# An antibody Fv against a Nocardioides response regulator

The binder covers a mostly helical surface of a response regulator transcription factor from Nocardioides, where aromatic and aliphatic side chains lie among arginines and a lysine.

Target: MDRVRRALVPAAAGGAPAVALVEPLTDRERDVLRLLPSRLTLREIASELFVSQNTLKFHLRVIYRKLGVNGRAEAVETARQLRLLGRG

Starting design: VH: QVQLVQSGAEVKKPGSSVKVSCKASGGTFSNLIISWVRQAPGQGLEYLGEVNSKYDADNYNKKFKGRVTITADKSTSTAYMELSSLRSEDTAVYYCARSIDNYEKDLGYFDYWGQGTMVTVSS VL: DVVMTQSPLSLPVTLGQPASISCRSSQSDDEDDDEDDLNWFQQRPGQSPRRLIYKVSNRDSGVPDRFSGSGSGTDFTLKISRVEAEDVGVYYCMQVLVSTITFGQGTKLEIK

Folding the sequences together gives this model.
């Protein structure tokens, strides 16, 4: 078993993914997550979202905990596997 | 004038819980990240976790998974750290510290610290 | 796991002489971070920690200009150009990575 499996529970019907996080992402955390696949630096992401780097790192620590990952590349990979990035 | 004022010293038995408060004044509480750091006697500093009341979100050092709960109450400008299943090695001074959420400037971490709260865990 | 190693752990210094404290991290910041987030704290005997330096080299308000920070990547230094009696205490570095926040072991500065 890996960390991602421990972060998951079955989701209600009506959408993908087939499972949901034990602790779901907030809308703000989703906004951050959507920018992680980009080539933007953390400073540039913080600027795009009008937050300090302190606040951005806080969000990332929460996101990484909820996803059960340890870094940006792993977070992006896991988010794609769980279909959290959307088209939006 | 920024101040972080913590609750008083506590003596606890192993297996019990402790809840330490940190009241912030001299600024806007919703612009703060409140973090918790402990220091065992004669030892260094250890990060426990943090809360951001603006986003109703918290995080914690995974070493303490399942034992630490960090919350905030906006109405009283107070953050709380609760540590459960106490052991003798949890005997330490517990500090709160703040970081400002200012998107226009990066002001770093832990610019002000509370006075510390001694928690003694003994049989 | 990130380990922050300070050197020296004990630093006796003659009044008025310079002091230098090294901090080495086992891991650099994430490659996407365009700035190192390394901080320095002073803890005087019987007191709470006080921040001296944030983000490598930014001195806090009210911190004397004899304190300076430098470095990049995994190697960082705190310098005190002329040690004064009130500088006695323990100095900690702290690295902020996205994944973790880690303190060094501390360096005890004493007047010899």
């Amino acid at each position: 078993m890996d960390r991602v499996r421990r972060a998951l529970v079955p989701a209600a019907a009506g959408g993908a993914p087939a499972v949901a996080l034990v602790e779901p992402l907030t809308d703000r955390e989703r906004d951050v997550l959507r920018l992680l696949p980009s080539r933007l630096t953390l400073r540039e992401i913080a600027s795009e979202l009008f937050v300090s780097q302190n606040t951005l790192k806080f969000h990332l620590r929460v996101i990484y905990r909820k996803l059960g990952v340890n870094g940006r590349a792993e977070a992006v990979e896991t988010a794609r596997q769980l279909r959290l990035l959307g088209r939006g | 004038q920024v101040q972080l004022v913590q609750s008083g010293a506590e003596v606890k038995k192993p297996g019990s819980s402790v809840k330490v408060s940190c009241k912030a004044s001299g600024g806007t509480f919703s612009n703060l990240i409140i973090s918790w750091v402990r220091q065992a006697p004669g030892q260094g500093l250890e990060y426990l976790g943090e809360v951001n009341s603006k986003y109703d979100a918290d995080n914690y050092n995974k070493k303490f998974k399942g034992r630490v709960t960090i919350t905030a109450d906006k109405s009283t400008s107070t953050a709380y750290m609760e540590l459960s299943s106490l052991r003798s090695e949890d005997t330490a001074v517990y500090y709160c510290a703040r970081s400002i959420d200012n998107y226009e400037k990066d002001l770093g971490y832990f610019d002000y610290w509370g006075q510390g709260t001694m928690v003694t865990v003994s049989s | 796991d990130v380990v922050m190693t300070q050197s020296p752990l004990s630093l006796p210094v003659t009044l008025g002489q310079p002091a230098s404290i090294s901090c080495r991290s086992s891991q650099s910041d994430d490659e996407d971070d365009d700035e190192d987030d390394l901080n320095w704290f002073q803890q005087r005997p019987g007191q709470s920690p006080r921040r001296l330096i944030y983000k490598v080299s930014n001195r806090d308000s009210g911190v004397p200009d004899r304190f300076s920070g430098s470095g990049s990547g995994t190697d960082f230094t705190l310098k005190i150009s002329r040690v004064e009696a009130e500088d006695v205490g323990v100095y900690y570095c702290m690295q902020v990575l996205v994944s973790t926040i880690t303190f060094g072991q501390g360096t005890k500065l004493e007047i010899k």

All structures and outcomes here are computational predictions, without experimental confirmation. Numbering runs sequentially along each chain and follows no antibody scheme. Binder residues are labelled VH or VL, and unlabelled residues belong to the target.

Initially, VH surrounds the target's Phe58 and reaches Asn54, Arg61 and Arg65, while the acidic CDR-L1 loop faces Arg43, Lys57 and Arg72.

## VH Ile100 to Ala, VL Ser99 to Gly

Q: After these mutations, does predicted binding go down?

A: No, it stays about level. VH Ala100 gains a backbone hydrogen bond to Asn54, while VL Asp32 loses one to Leu42. Both original residues only graze the target, which may explain the tolerance. The starting design remains the current lead.

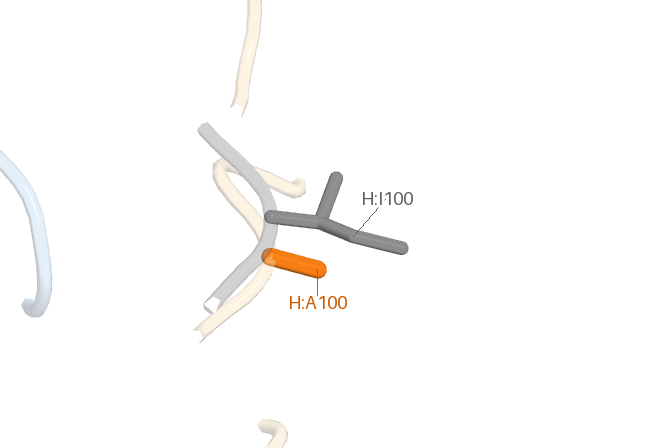
VH Ile100 to Ala, with the old side chain gray and the new orange; target residues, blue in other close-ups, are too distant to draw. The close-ups each come from a single predicted structure, whose polar contacts are dashed; the text counts only contacts that most of the models share.

## VL Asp33 to Ala

Q: Does VL Asp33 to Ala improve or worsen modelled binding?

A: Neither; it looks neutral. Alanine gives up a salt bridge to Lys57 and most contact with Leu42. VL Asp29 pairs with Lys57 instead, suggesting that this loop has charges to spare. The mutation is not kept.

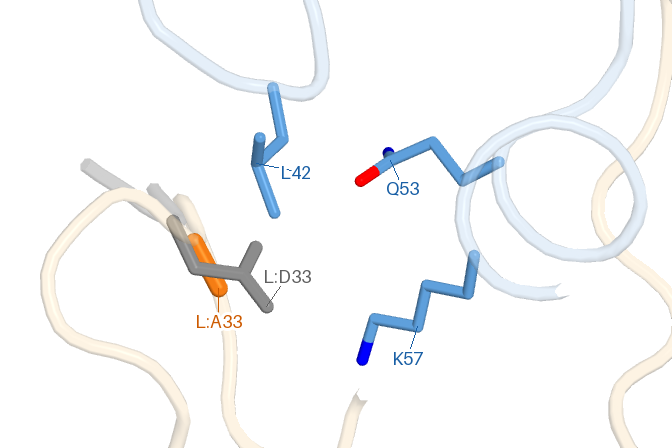
VL Asp33 to Ala, with target Leu42, Gln53 and Lys57.

## VH Asp58 to Glu, VL Glu35 to Tyr

Q: Is predicted binding lower or higher in this mutant?

A: Higher. VH Glu58 keeps the backbone hydrogen bond to Arg65, though it approaches the like-charged Glu23. VL Tyr35 forfeits the Arg43 salt bridge, while VL Val96 and VL Val98 gain contacts with Lys57. These mixed changes do not clearly explain the gain. Both mutations enter the current lead.

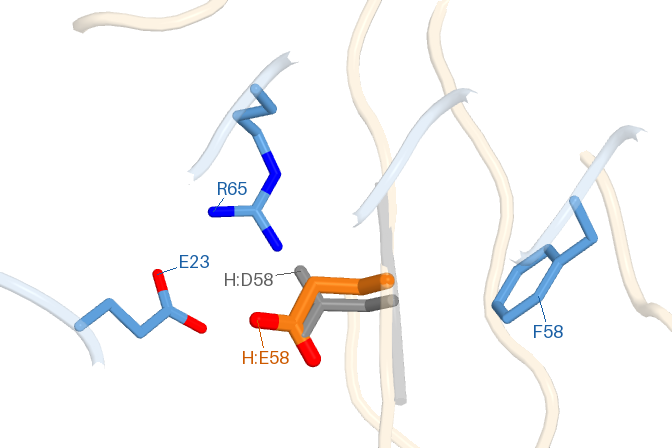
VH Asp58 to Glu, with target Glu23, Phe58 and Arg65.

## VH Tyr103 to Pro, VL Asp30 to Leu

Q: Does computed binding fall with this pair?

A: No, it holds about steady. In CDR-H3, proline rests against Phe50 and Val51 as tyrosine did, so an aromatic ring seems dispensable there. VL Leu30 loses only glancing contacts. The current lead stays.

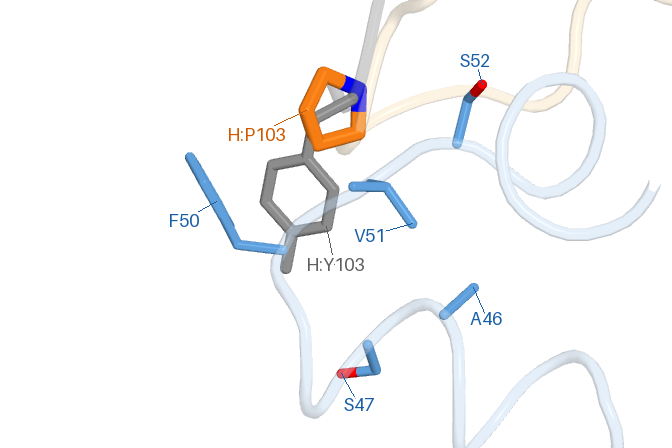
VH Tyr103 to Pro, with target Phe50 and Val51.

## VH Glu50 to Met, VL Asp30 to Gln

Q: Do these mutations improve or worsen predicted binding?

A: They worsen it. Methionine still touches Phe58 but cannot form the salt bridge to Arg61. VL Gln30 makes no lasting contact, and VL Asp32 loses its bridge to Arg72. Lost charge pairing is a plausible cause, and the mutant is dropped.

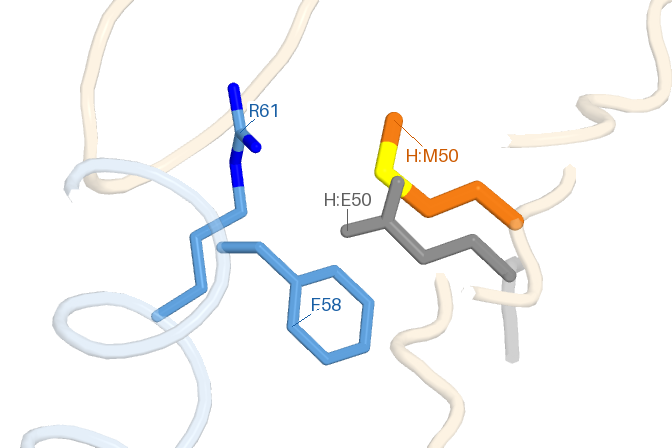
VH Glu50 to Met, with target Phe58 and Arg61.

## VH Ala57 to Leu, VH Asn59 to Trp

Q: Is modelled binding lower or higher after these mutations?

A: Much lower. Both larger CDR-H2 side chains meet Phe58, but the hydrogen bond from VH Asn59 to that residue's backbone disappears, and VH Tyr55 leaves Arg28 and His59. The added bulk may displace the loop. Neither mutation is kept.

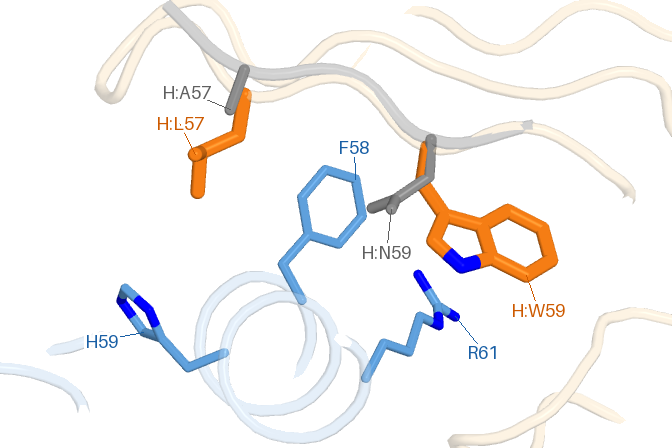
VH Asn59 to Trp and VH Ala57 to Leu, with target Phe58, His59 and Arg61 and the old binder overlaid on the new pose.

## VH Asn52 to Glu, VH Asn59 to Gly

Q: Is binding expected to go down in this mutant?

A: Yes, sharply. Glycine loses the hydrogen bond to the Phe58 backbone and the packing against Arg61 and Val62. Glutamate puts a charge beside the nonpolar Phe58. Either could be costly, and the current lead stands.

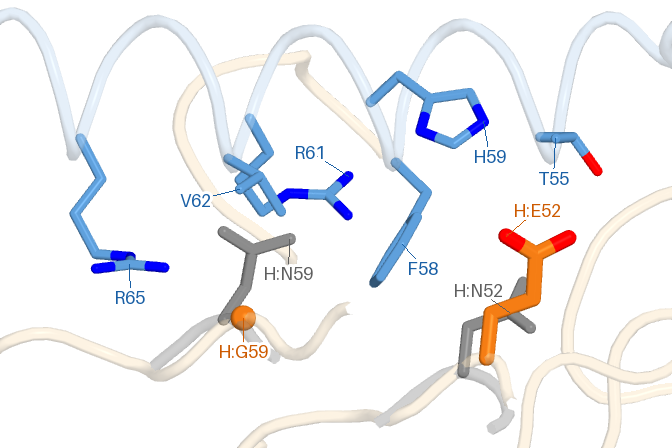
VH Asn59 to Gly and VH Asn52 to Glu, with target Phe58, Arg61 and Val62.

## VH Ala57 to Leu

Q: Does VH Ala57 to Leu alone improve or worsen predicted binding?

A: It worsens it greatly. Leucine still touches Phe58, yet VH Tyr55 again leaves Arg28 and His59, and VH Glu58 loses its hydrogen bond to Arg65. Leucine thus does harm without the tryptophan, probably through crowding. Alanine stays.

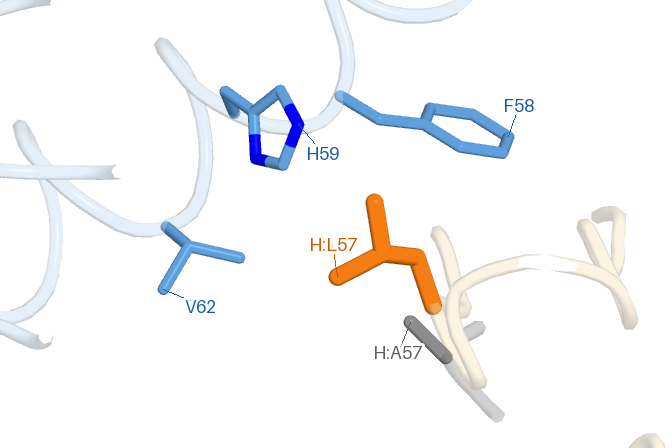
VH Ala57 to Leu, with target Phe58, His59 and Val62 and the old binder overlaid on the new pose.

## VH Glu50 to Ile, VH Asp101 to Leu

Q: Is computed binding lower or higher with this pair?

A: Far lower. Isoleucine removes the Arg61 salt bridge, and leucine can hydrogen-bond to Ser52 and Thr55 only through its backbone. VH Ile33 also leaves Asn54 and Phe58. Nonpolar replacements seem ill suited to these polar partners, though their separate costs are unknown. Both are discarded.

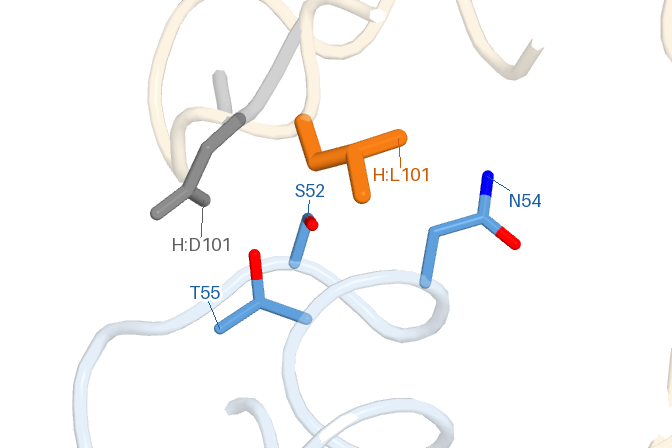
VH Asp101 to Leu, with target Ser52, Asn54 and Thr55.

## VH Val51 to Phe, VH Ala57 to Leu

Q: After these mutations, does predicted binding drop?

A: Yes, it drops. The new phenylalanine finds no stable target contact. Leucine stays against Phe58, but VH Ile33 loses Phe58, VH Tyr55 loses Arg28, and VH Asn59 loses Arg61, again consistent with crowding. The current lead is unchanged.

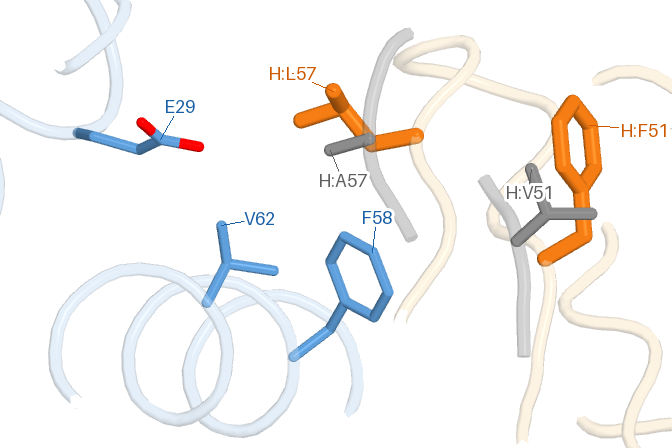
VH Ala57 to Leu and VH Val51 to Phe, with target Glu29, Phe58 and Val62.

## VH Asn52 to Glu, VH Tyr55 to Phe

Q: Does this pair improve or worsen modelled binding?

A: It worsens it markedly. Lacking the hydroxyl, VH Phe55 keeps Arg28 and His59 but loses Thr55. VH Glu52 again sits against Phe58. Its presence in two poor mutants casts suspicion on that charge, although neither isolates it. The pair is set aside.

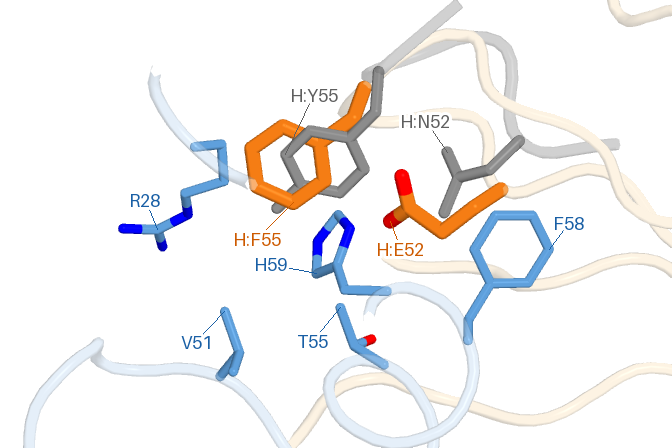
VH Tyr55 to Phe and VH Asn52 to Glu, with target Arg28, Thr55, Phe58 and His59.

## VH Asn52 to Ser

Q: Is predicted binding lower or higher after VH Asn52 to Ser?

A: Higher. Serine keeps the Phe58 contact. Elsewhere, VH Tyr109 hydrogen-bonds to the Asn54 backbone, VL Asp29 pairs with Lys57, and VL Glu31 bonds to Tyr64, though VL Asp32 loses its Arg72 bridge. A smaller, uncharged residue may let the Fv settle better. This mutant becomes the current lead.

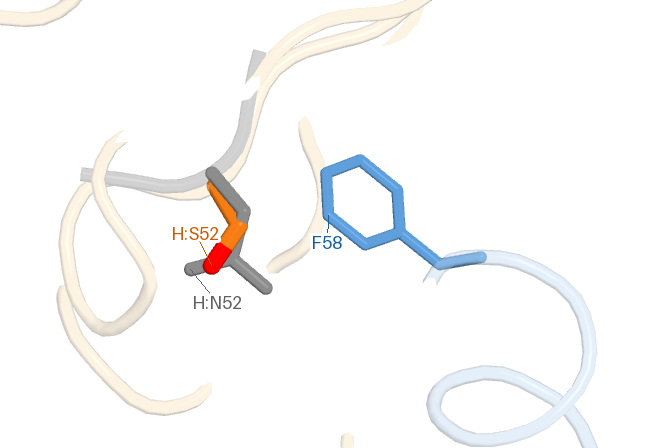
VH Asn52 to Ser, with target Phe58.

## VL Tyr35 to Glu, VL Val98 to Pro

Q: Does computed binding go down with these mutations?

A: No, it goes up instead. The restored VL Glu35 trades packing against Arg43 and Gln53 for a hydrogen bond to Gln53. In CDR-L3, proline keeps Leu60, exchanges Lys57 and Tyr64 for Leu42, and forms a backbone-to-backbone hydrogen bond with Arg61. Its rigid ring may help position the loop, but neither mutation can be credited alone. Both join the current lead.

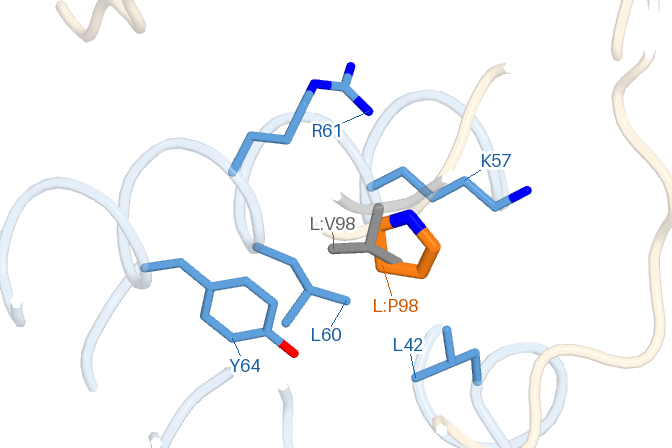
VL Val98 to Pro, with target Leu42, Leu60 and Arg61.

## VH Tyr55 to Val

Q: Does VH Tyr55 to Val improve or worsen predicted binding?

A: It worsens it. Valine touches Phe58 and His59 but seems too short to reach Arg28 and Thr55 as tyrosine does. VH Ala57 also loses its packing against Phe58 and Val62. Tyrosine stays.

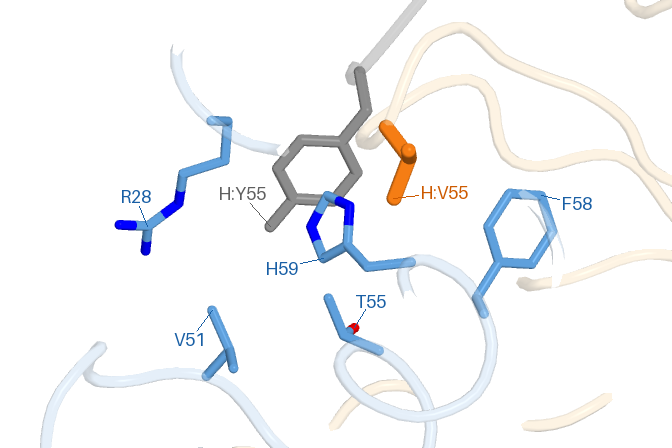
VH Tyr55 to Val, with target Arg28, Thr55, Phe58 and His59.

## VH Asn59 to Tyr, VL Ser99 to Ile

Q: Is modelled binding lower or higher in this mutant?

A: Neither; it is essentially the same. Tyrosine keeps Arg61 and adds Arg65, while isoleucine keeps Tyr64 and adds Asn70. VL Asp32, however, loses its bonds to Leu42 and Arg72, perhaps cancelling the gains. The current lead stands.

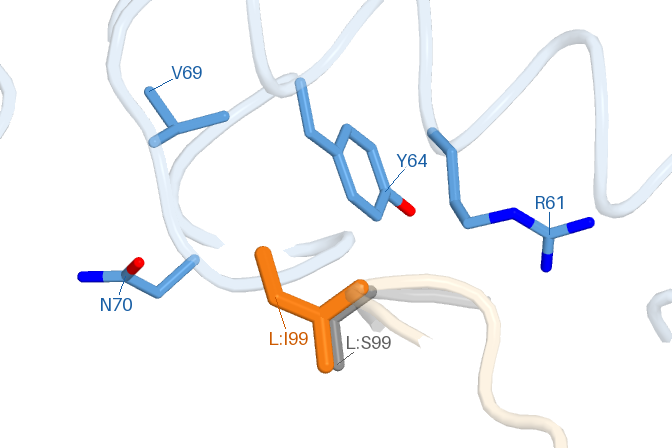
VL Ser99 to Ile, with target Tyr64 and Asn70.

## VH Ala57 to Leu, VL Asp32 to Thr

Q: Is binding predicted to fall with this pair?

A: Yes, it falls. Leucine retains Phe58 but loses Val62. Threonine gives up both the Arg72 salt bridge and the backbone hydrogen bond with Leu42. Since leucine alone harms an earlier lead, threonine's share is uncertain. Neither is kept.

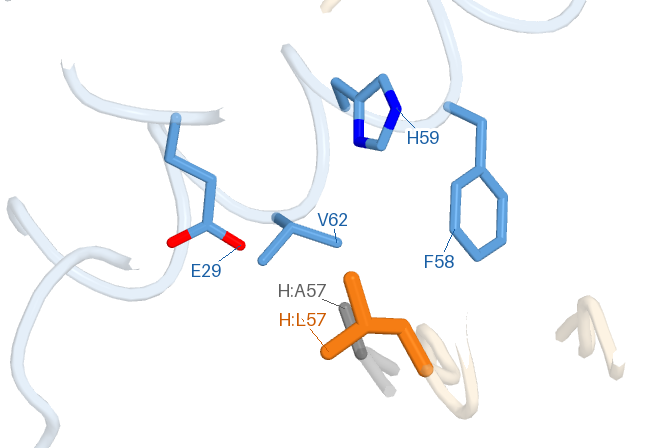
VH Ala57 to Leu, with target Phe58, His59 and Val62.

## VH Glu58 to Asp, VL Pro98 to Ile

Q: Do these mutations improve or worsen computed binding?

A: They worsen it. The shorter aspartate keeps the backbone hydrogen bond to Arg65 but loses the salt bridge that glutamate makes with it in the current lead. Isoleucine lies against Leu60, Arg61 and Tyr64, without proline's Leu42 contact or backbone bond to Arg61. Either loss could matter, and the mutant is dropped.

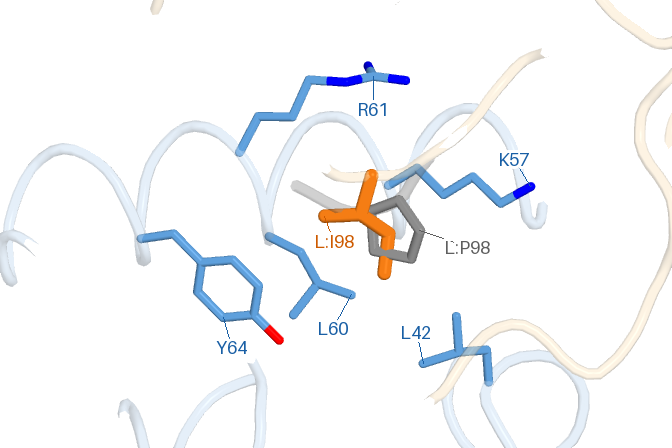
VL Pro98 to Ile, with target Leu42, Leu60, Arg61 and Tyr64.

## The final design

The best design overall is: VH: QVQLVQSGAEVKKPGSSVKVSCKASGGTFSNLIISWVRQAPGQGLEYLGEVSSKYDAENYNKKFKGRVTITADKSTSTAYMELSSLRSEDTAVYYCARSIDNYEKDLGYFDYWGQGTMVTVSS VL: DVVMTQSPLSLPVTLGQPASISCRSSQSDDEDDDEDDLNWFQQRPGQSPRRLIYKVSNRDSGVPDRFSGSGSGTDFTLKISRVEAEDVGVYYCMQVLPSTITFGQGTKLEIK

It carries VH Asn52 to Ser, VH Asp58 to Glu and VL Val98 to Pro, with VL Glu35 back as it began. It is predicted to bind far better than the starting design, and its interface is modelled with confidence.

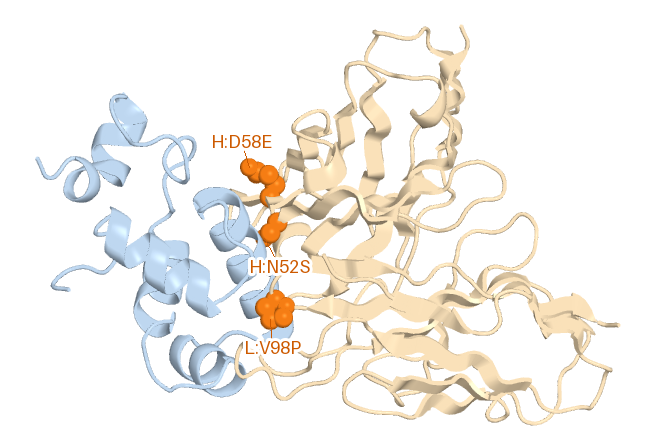
The final complex, with the target pale blue, the binder pale orange and side chains that differ from the start as orange spheres.

## What this target wants from a binder

Around the target's Phe58, the predictions favor small, uncharged residues, VH Ser52 and VH Ala57, alongside the long aromatic reach of VH Tyr55.

They also favor designs that meet the basic residues with acids: VH Glu50 for Arg61, VH Glu58 for Arg65, and CDR-L1 for Arg43, Lys57 and Arg72. Polar CDR-H3 groups, including VH Asp101, bond to Asn54 and Thr55, while VL Pro98 fits against Leu42 and Leu60. These preferences rest on contacts and paired mutations, so they are less certain.

The predictions argue against leucine at VH 57 and valine at VH 55. More tentatively, they disfavor glutamate at VH 52, glycine at VH 59, and nonpolar replacements for VH Glu50 or VH Asp101.